The target was a DUF2487 domain-containing protein from Bacillaceae, possibly just one domain of it, with this sequence: MKYQTADMEMFERSREYIDTVIIPLNAITFEKGVSQAVASYEYLSLLTYELERELKGRIFLAHPVPYSKESGQESKKALLNHWRTFYSEAGFTYIRFLTTDNKWITVSDQEQILWFPSIQTDKMPREAIKQVLDDHTDQIKELLQDAWKTD

The starting design was a 92-residue minibinder: MLELIEELEKLAEEMKKYGNEEEIQKFKDKLKELQKKTDDEYIKRLLRYILIEVMQIHNFIIYGIPTEEIFDEFFERLGVLREYYYYYRENQ

Structure prediction before any mutation:
Amino acid sequence: MKYQTADMEMFERSREYIDTVIIPLNAITFEKGVSQAVASYEYLSLLTYELERELKGRIFLAHPVPYSKESGQESKKALLNHWRTFYSEAGFTYIRFLTTDNKWITVSDQEQILWFPSIQTDKMPREAIKQVLDDHTDQIKELLQDAWKTD
Amino acid sequence: MLELIEELEKLAEEMKKYGNEEEIQKFKDKLKELQKKTDDEYIKRLLRYILIEVMQIHNFIIYGIPTEEIFDEFFERLGVLREYYYYYRENQ
């Protein structure tokens, strides 16, 4: 399920089966690395769209959470805690934040951060892009399946 | 555990030097062996990130994409693993 009006009727009927939320963390900047931040946004959009397509029956692809690229660790931790609480209170059991920004790795001691190195899709052959996506989606699926088994 | 991490570091240098599928697979196999032998959650997370980085290195080698930046991140992560393990051993 995606954050789109087209999915809302099925989402409401299937709500009890949709216990997992995937939340993209999108950096925004107008200082240094504007192009890299935009490229990372585009890659995260591609990765999450592919993941939702493969796991349609159990996952909700949330509206992205924007943040300032320049934000400090304390600010990032507060943002993470806010949205974790929000989605937990909304009834999601499995909450995962998806990012290409490695600064998130040190923000939380929790397993809920899923970090993947970004790619510049405009500089890569289509086959290489697909292989990276398959590798990343396979890792996310493995982690989710393990979490679903033990809980 | 120390022996496996030292073997992993040796295979990492060989992978960087030769960059072929055999060396990459040897590294992946050793990494999987280490994953099975640890129950420390921080080590498990580091190993997952290392696996992701080596998979991307492998993909970039296959398609002729420059690997210098991802190798730098990979070796940095591997160094964090080694340092954490030495601290972990001192507390055993």

The site lay in the target's C-terminal portion, where a strand carrying W115 and F116 ran into a loop with P117, I119 and M124. Helices on either side supplied I105, E111, D135 and L143. The binder laid its third helix across this surface, with its fourth helix alongside.

None of these binders was ever made or assayed, so every structure and every effect on binding was a computed prediction. Each variant was built on the best design so far, which I'll call the template.

We began with R45D and L51K, a pair predicted to be very harmful. In the template, the binder's R45 donated a hydrogen bond to the backbone of target D109, while L51 only grazed target Q139. The variant could not be placed reliably on the target. Aspartate cannot donate that bond and may have been repelled by the acidic residues nearby, but the lysine could also have contributed.

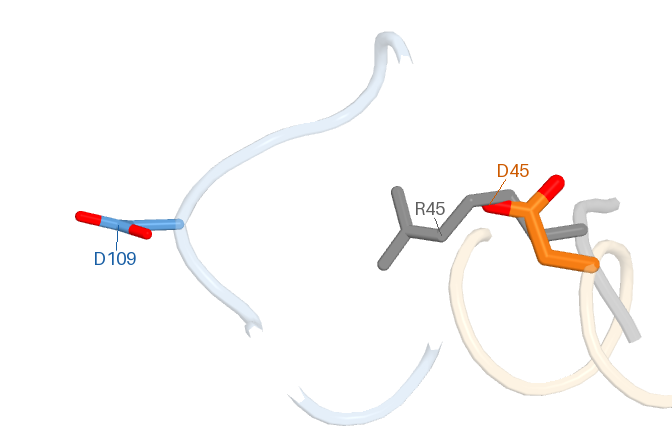
R45D is shown near target D109, with the old side chain in gray, the new one in orange and the target's residues in blue. Here and below, any dashes link polar atoms that lie close in one sampled model; some don't hold up in repeat predictions, and the text doesn't count them.

Y49F with Y63D was computed to be strongly unfavorable. The binder's Y49 had rested against target I105 and W115, and its Y63 against target E127 and A128. With both changed, no dependable binding mode emerged. One mutation removed just a hydroxyl, while the other replaced a ring with a negative charge beside a target glutamate. The second looked more disruptive, though the pair could not prove it.

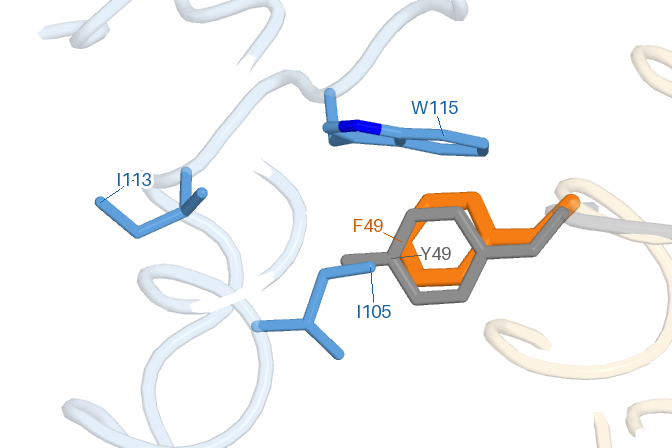
Y49F is shown with target I105, I113 and W115, the variant overlaid on the template's pose.

Next came R48N and F60Y, predicted together to be highly harmful. The binder's R48 had leaned on target L143, and F60 on target I119 and M124. The variant's position was left uncertain. Asparagine may have been too short to reach the leucine, or tyrosine's hydroxyl may have suited its greasy neighbors poorly.

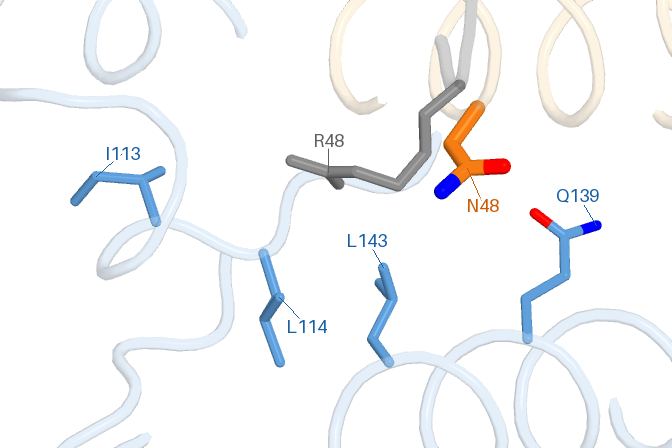
R48N is shown beside target I113, L114, Q139 and L143.

E73D, in the binder's fourth helix, was predicted to be harmless, with essentially no change. The glutamate had only brushed target N102 and W115, and the shorter aspartate kept no consistent contact. Apparently there was little to lose here in this template.

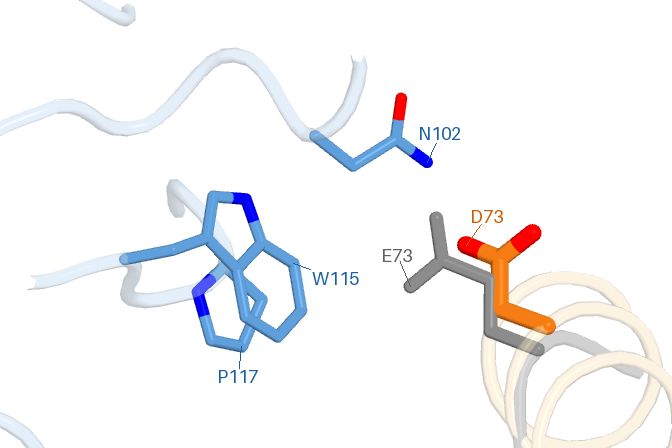
E73D is shown near target N102, W115 and P117.

For R48I with E53M, the computed effect was sharply unfavorable. These mutations replaced the binder's arginine against target L143 and its glutamate against target W115, and the model no longer settled on a trustworthy complex. Both neighbors were hydrophobic, so removing charges might have seemed sensible. But long charged side chains also pack through their carbon stems, and their tips can stay in water.

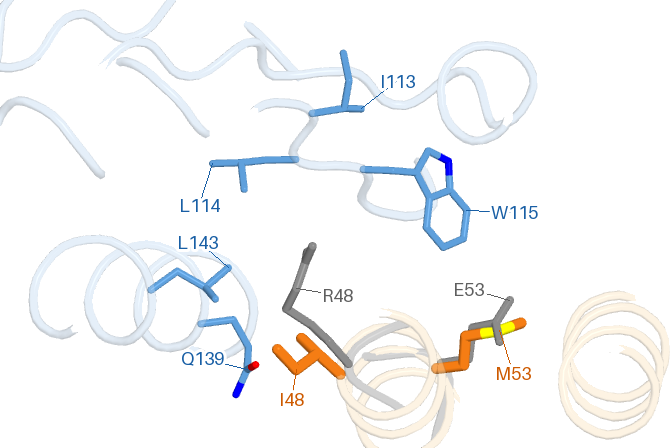
R48I and E53M are overlaid on the template's pose, with target I113, L114, W115, Q139 and L143.

R48E, on its own, was predicted to be severely harmful. The binder gave up the arginine that lay against target L143, and no credible docking remained. Reversing the charge could have mattered on this fairly acidic target, but glutamate is also shorter, so charge and reach were both possible explanations.

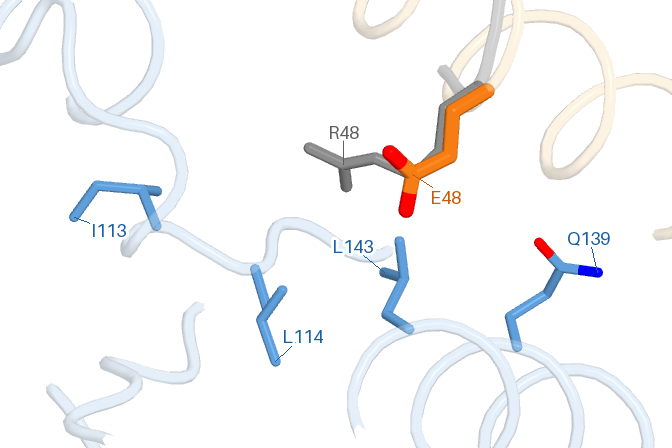
R48E is overlaid on the template's pose, near target I113, L114, Q139 and L143.

I52R was computed to be unfavorable. The binder's isoleucine had nestled against target F116 and P117, in the middle of the site, and the arginine variant had no secure placement. A long, charged side chain probably fitted badly where a compact hydrocarbon had met two nonpolar rings.

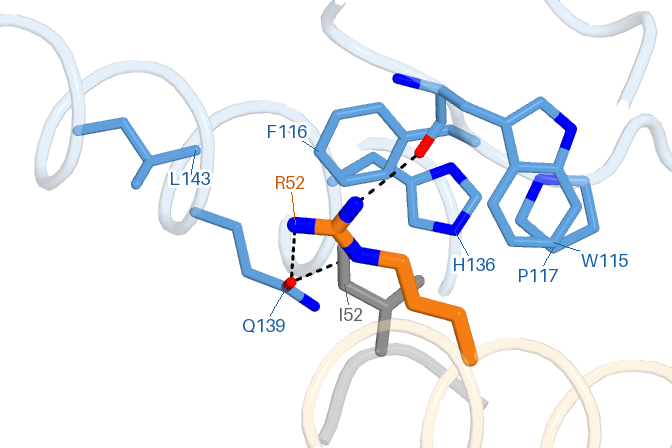
I52R is shown among target W115, F116, P117, H136, Q139 and L143.

With R48L, the prediction was again very harmful. Leucine might have looked a natural partner for target L143, yet the binder lost its well-defined position. Since this mutation added no negative charge, repulsion could not be the whole story at position 48. I would infer that arginine's length, its positive charge or both were needed.

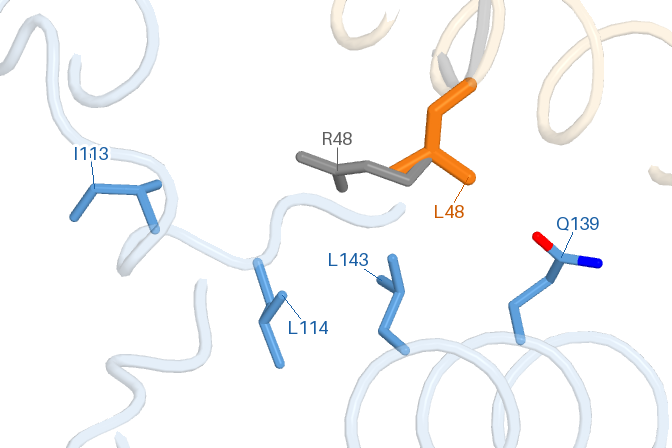
R48L is overlaid on the template's pose, with target I113, L114, Q139 and L143.

The combination of E53D and Y63P was computed to be deeply unfavorable. It shortened the binder side chain lying against target W115 and removed the ring that covered target E127 and A128. No convincing complex was found. Proline also lacks the backbone NH that a helix relies on, so it may have distorted the end of the third helix, though its effect was not separated from the aspartate's.

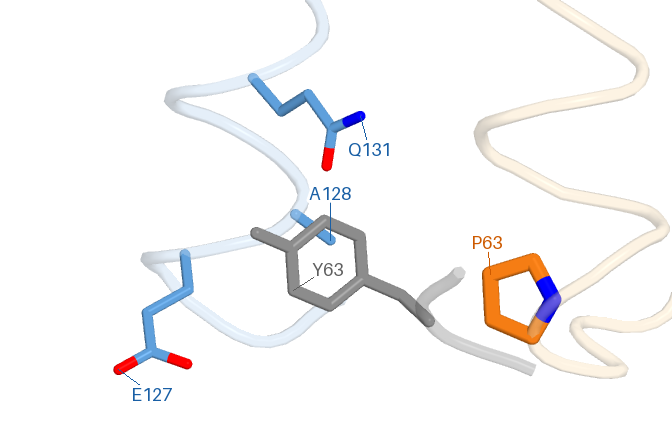
Y63P is shown near target E127, A128 and Q131.

R77L was predicted to be helpful. From the binder's fourth helix, the arginine had made only glancing contact with target I105 and W115, whereas leucine settled against the tryptophan. Elsewhere, binder Y42 gained a hydrogen bond to the backbone of target I105, binder R45 met target E111, and binder I52 reached target Q139. A compact nonpolar side chain probably suited the indole ring and let the neighboring helix seat better. This variant became the template.

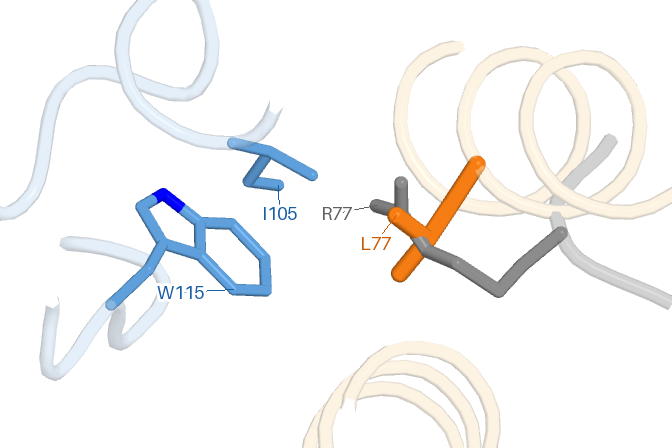
R77L is shown beside target I105 and W115.

On that background, M55I with E73D was computed to be unfavorable. The binder's methionine had lain along target D135, which isoleucine scarcely reached. Binder E73 now rested on target W115 in the template, and aspartate lost that contact, only skimming target N102. A new hydrogen bond from binder N59 to target D135 evidently did not compensate. Although E73D had been neutral earlier, it had more to lose here, so either shortening could have been responsible.

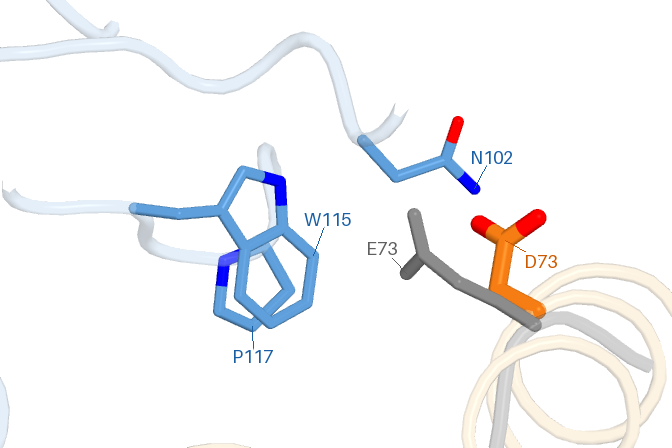
E73D is shown with target N102, W115 and P117.

Y63K together with L77Y was predicted to be extremely harmful, and the binder adopted a different pose. Its lysine hydrogen-bonded to the backbone of target K123, giving up the tyrosine's contact with target E127 and A128. At binder position 77, tyrosine touched target N102 and P117 as well as the W115 that leucine had covered. Those new contacts belonged to a rearranged complex, which might have reflected the lost ring at 63, the extra bulk at 77 or both.

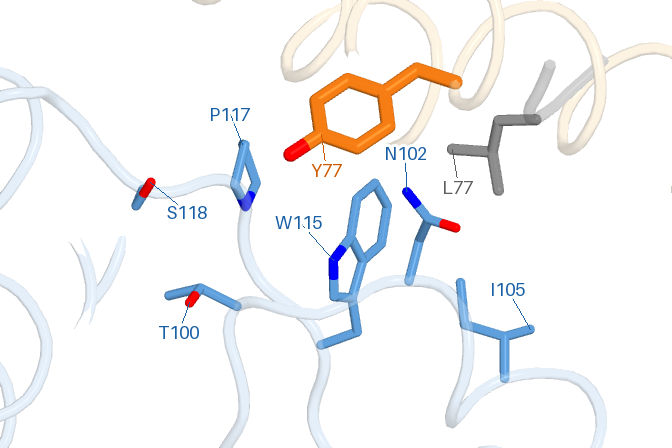
L77Y is shown among target T100, N102, I105, W115, P117 and S118.

For E69D, the prediction was harmless, about level with the template. The binder's glutamate had been at the very edge of contact with target Q36, and aspartate had no lasting partner. This position seemed peripheral, and the template stayed as it was.

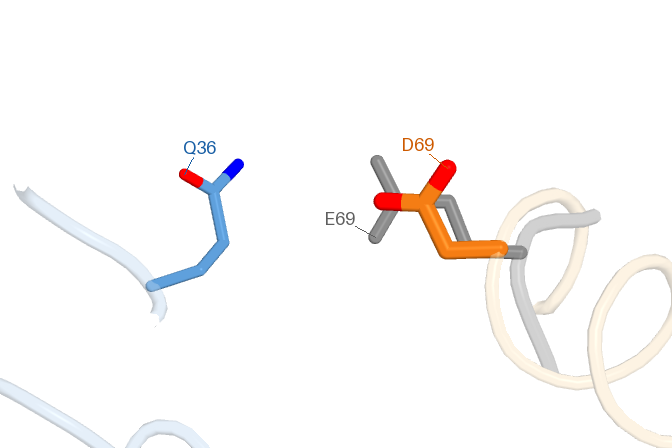
E69D is shown near target Q36.

F60W was computed to be unfavorable by a wide margin. Like the binder's phenylalanine, tryptophan lay against target I119 and M124, and it also reached target V132. So the contacts alone did not explain the result. My inference is that this hydrophobic spot fitted phenylalanine closely and could not take a larger ring without strain.

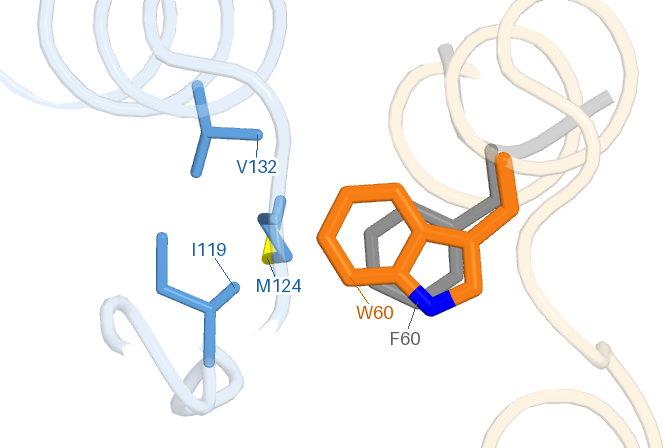
F60W is shown with target I119, M124 and V132.

Another aromatic mutation, Y49W, was predicted to be strongly harmful. In the template, the binder's tyrosine sat against target I105 and W115 and hydrogen-bonded to the backbone of target I113. With tryptophan, the binding geometry became uncertain. The missing hydroxyl would fit both this result and the earlier pair containing Y49F, although here the wider ring could also have crowded the site.

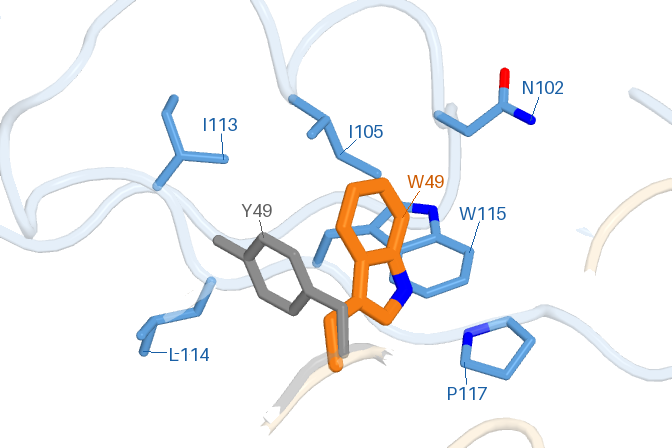
Y49W is overlaid on the template's pose, with target I105, I113, W115 and P117 among the residues drawn.

M55R and Q56L together were computed to be highly favorable. Where the binder's methionine had simply touched target D135, arginine formed a salt bridge with it. The binder's glutamine had contacted target P117 and V132 while hydrogen-bonding to target H136 and the S118 backbone. Leucine gave up those bonds, kept the nonpolar contacts and added target I119.

Around them, binder Y42 met target Q110, binder N59 moved from target Q131 to V132, and binder E73 gained a hydrogen bond to target N102. Binder R45 lost its bond to the target's D109 backbone. Both mutations plausibly matched their surroundings, a positive charge beside an acid and a hydrocarbon among hydrocarbons, but neither could be credited alone. Both were carried into the new template.

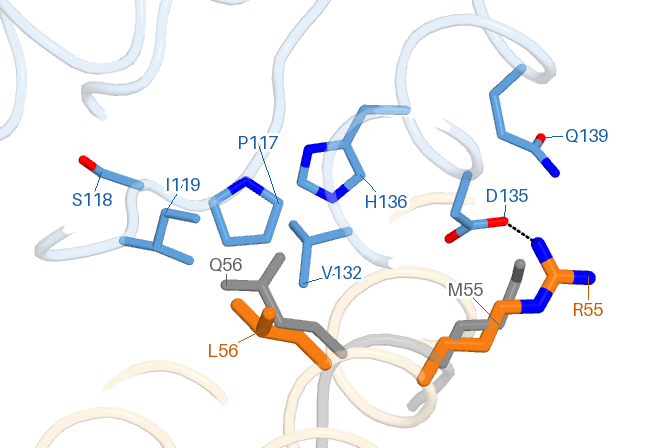
Q56L and M55R are shown with target P117, S118, I119, V132, D135, H136 and Q139.

R48H with R55W was predicted to be very harmful. The binder lost both the arginine against target L143 and the arginine paired with target D135, and it could no longer be positioned with any assurance. Neither ring offered the same flexible reach or dependable positive charge. Given the single mutations at position 48, the histidine alone might have been enough to cause this.

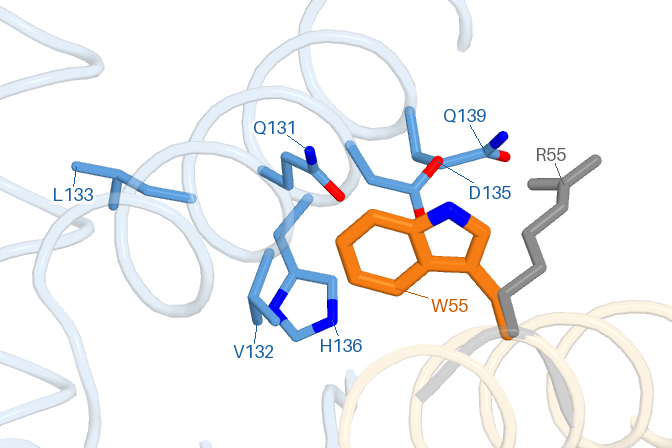
R55W is overlaid on the template's pose, with target Q131, V132, L133, D135, H136 and Q139.

Then R45Y with Y63F was computed to be favorable. The binder's new tyrosine lay against target Q110 and E111, as the arginine had. Its phenylalanine kept the contacts with target E127, A128 and Q131, dropping a hydrogen bond to Q131. Meanwhile, binder Y49 switched its hydrogen bond from the target's I113 backbone to Q110. Binder R55 traded its salt bridge for packing and a hydrogen bond with target Q139, and binder N59 lost a bond to the target's A128 backbone. The rings may have seated the two ends of the helix more snugly, but the contacts did not single out a cause. Both mutations were kept.

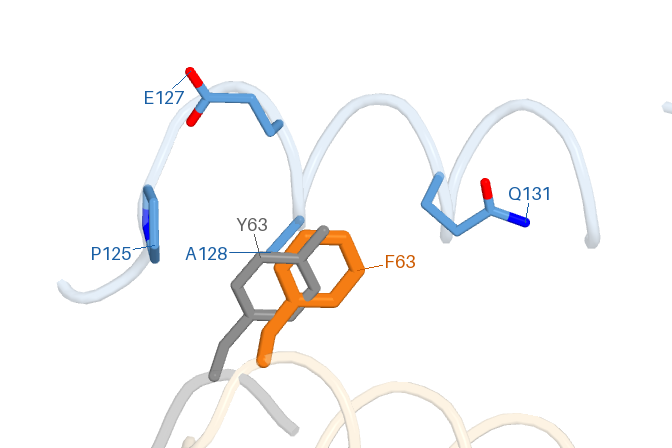
Y63F is shown beside target P125, E127, A128 and Q131.

That variant was the best design overall. It carried R45Y, M55R, Q56L, Y63F and R77L, had a confidently modelled interface, and was predicted to be far better than the start. Here is its sequence: MLELIEELEKLAEEMKKYGNEEEIQKFKDKLKELQKKTDDEYIKYLLRYILIEVRLIHNFIIFGIPTEEIFDEFFELLGVLREYYYYYRENQ

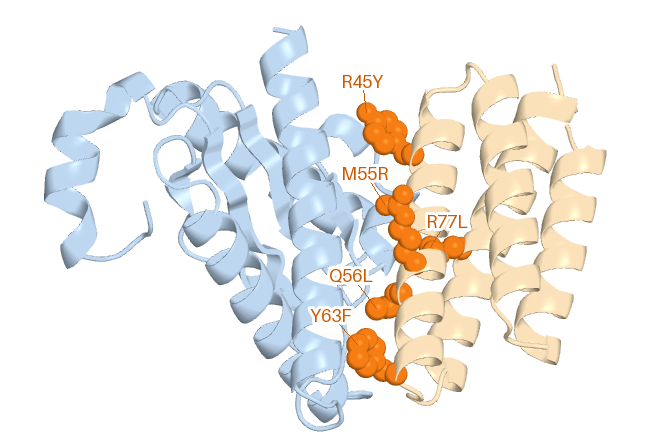
The whole final complex is shown with the target in pale blue, the binder in pale orange and the side chains that differ from the start as orange spheres.

So what did this target want from a binder? The predictions favored a closely fitted hydrophobic center: binder I52 against target F116 and P117, L56 against target P117, I119 and V132, and F60 against target I119 and M124. Around target W115, they favored leucine at binder position 77 and tyrosine at 49, whose hydroxyl could find a polar partner. Binder Y42, E73 and E76 added polar contacts to the target helix bearing N102, K103 and I105.

Along the edge, the predictions favored keeping the binder's arginine at 48, against target L143. The best design also had arginine at 55, near target D135 and Q139, and aromatic rings at 45 and 63, though those choices were only ever tried in pairs.

The clearest things to avoid, by these predictions, were an acid or a leucine at binder position 48, an arginine at 52, and tryptophan at 49 or 60. Paired mutations also cast doubt on an acid at 45, on replacing E53, and on a charge or a proline at 63. Across the site, the modelled binder fared best when each side chain matched the size and polarity of its spot, and touching more of the target was no guarantee of improvement.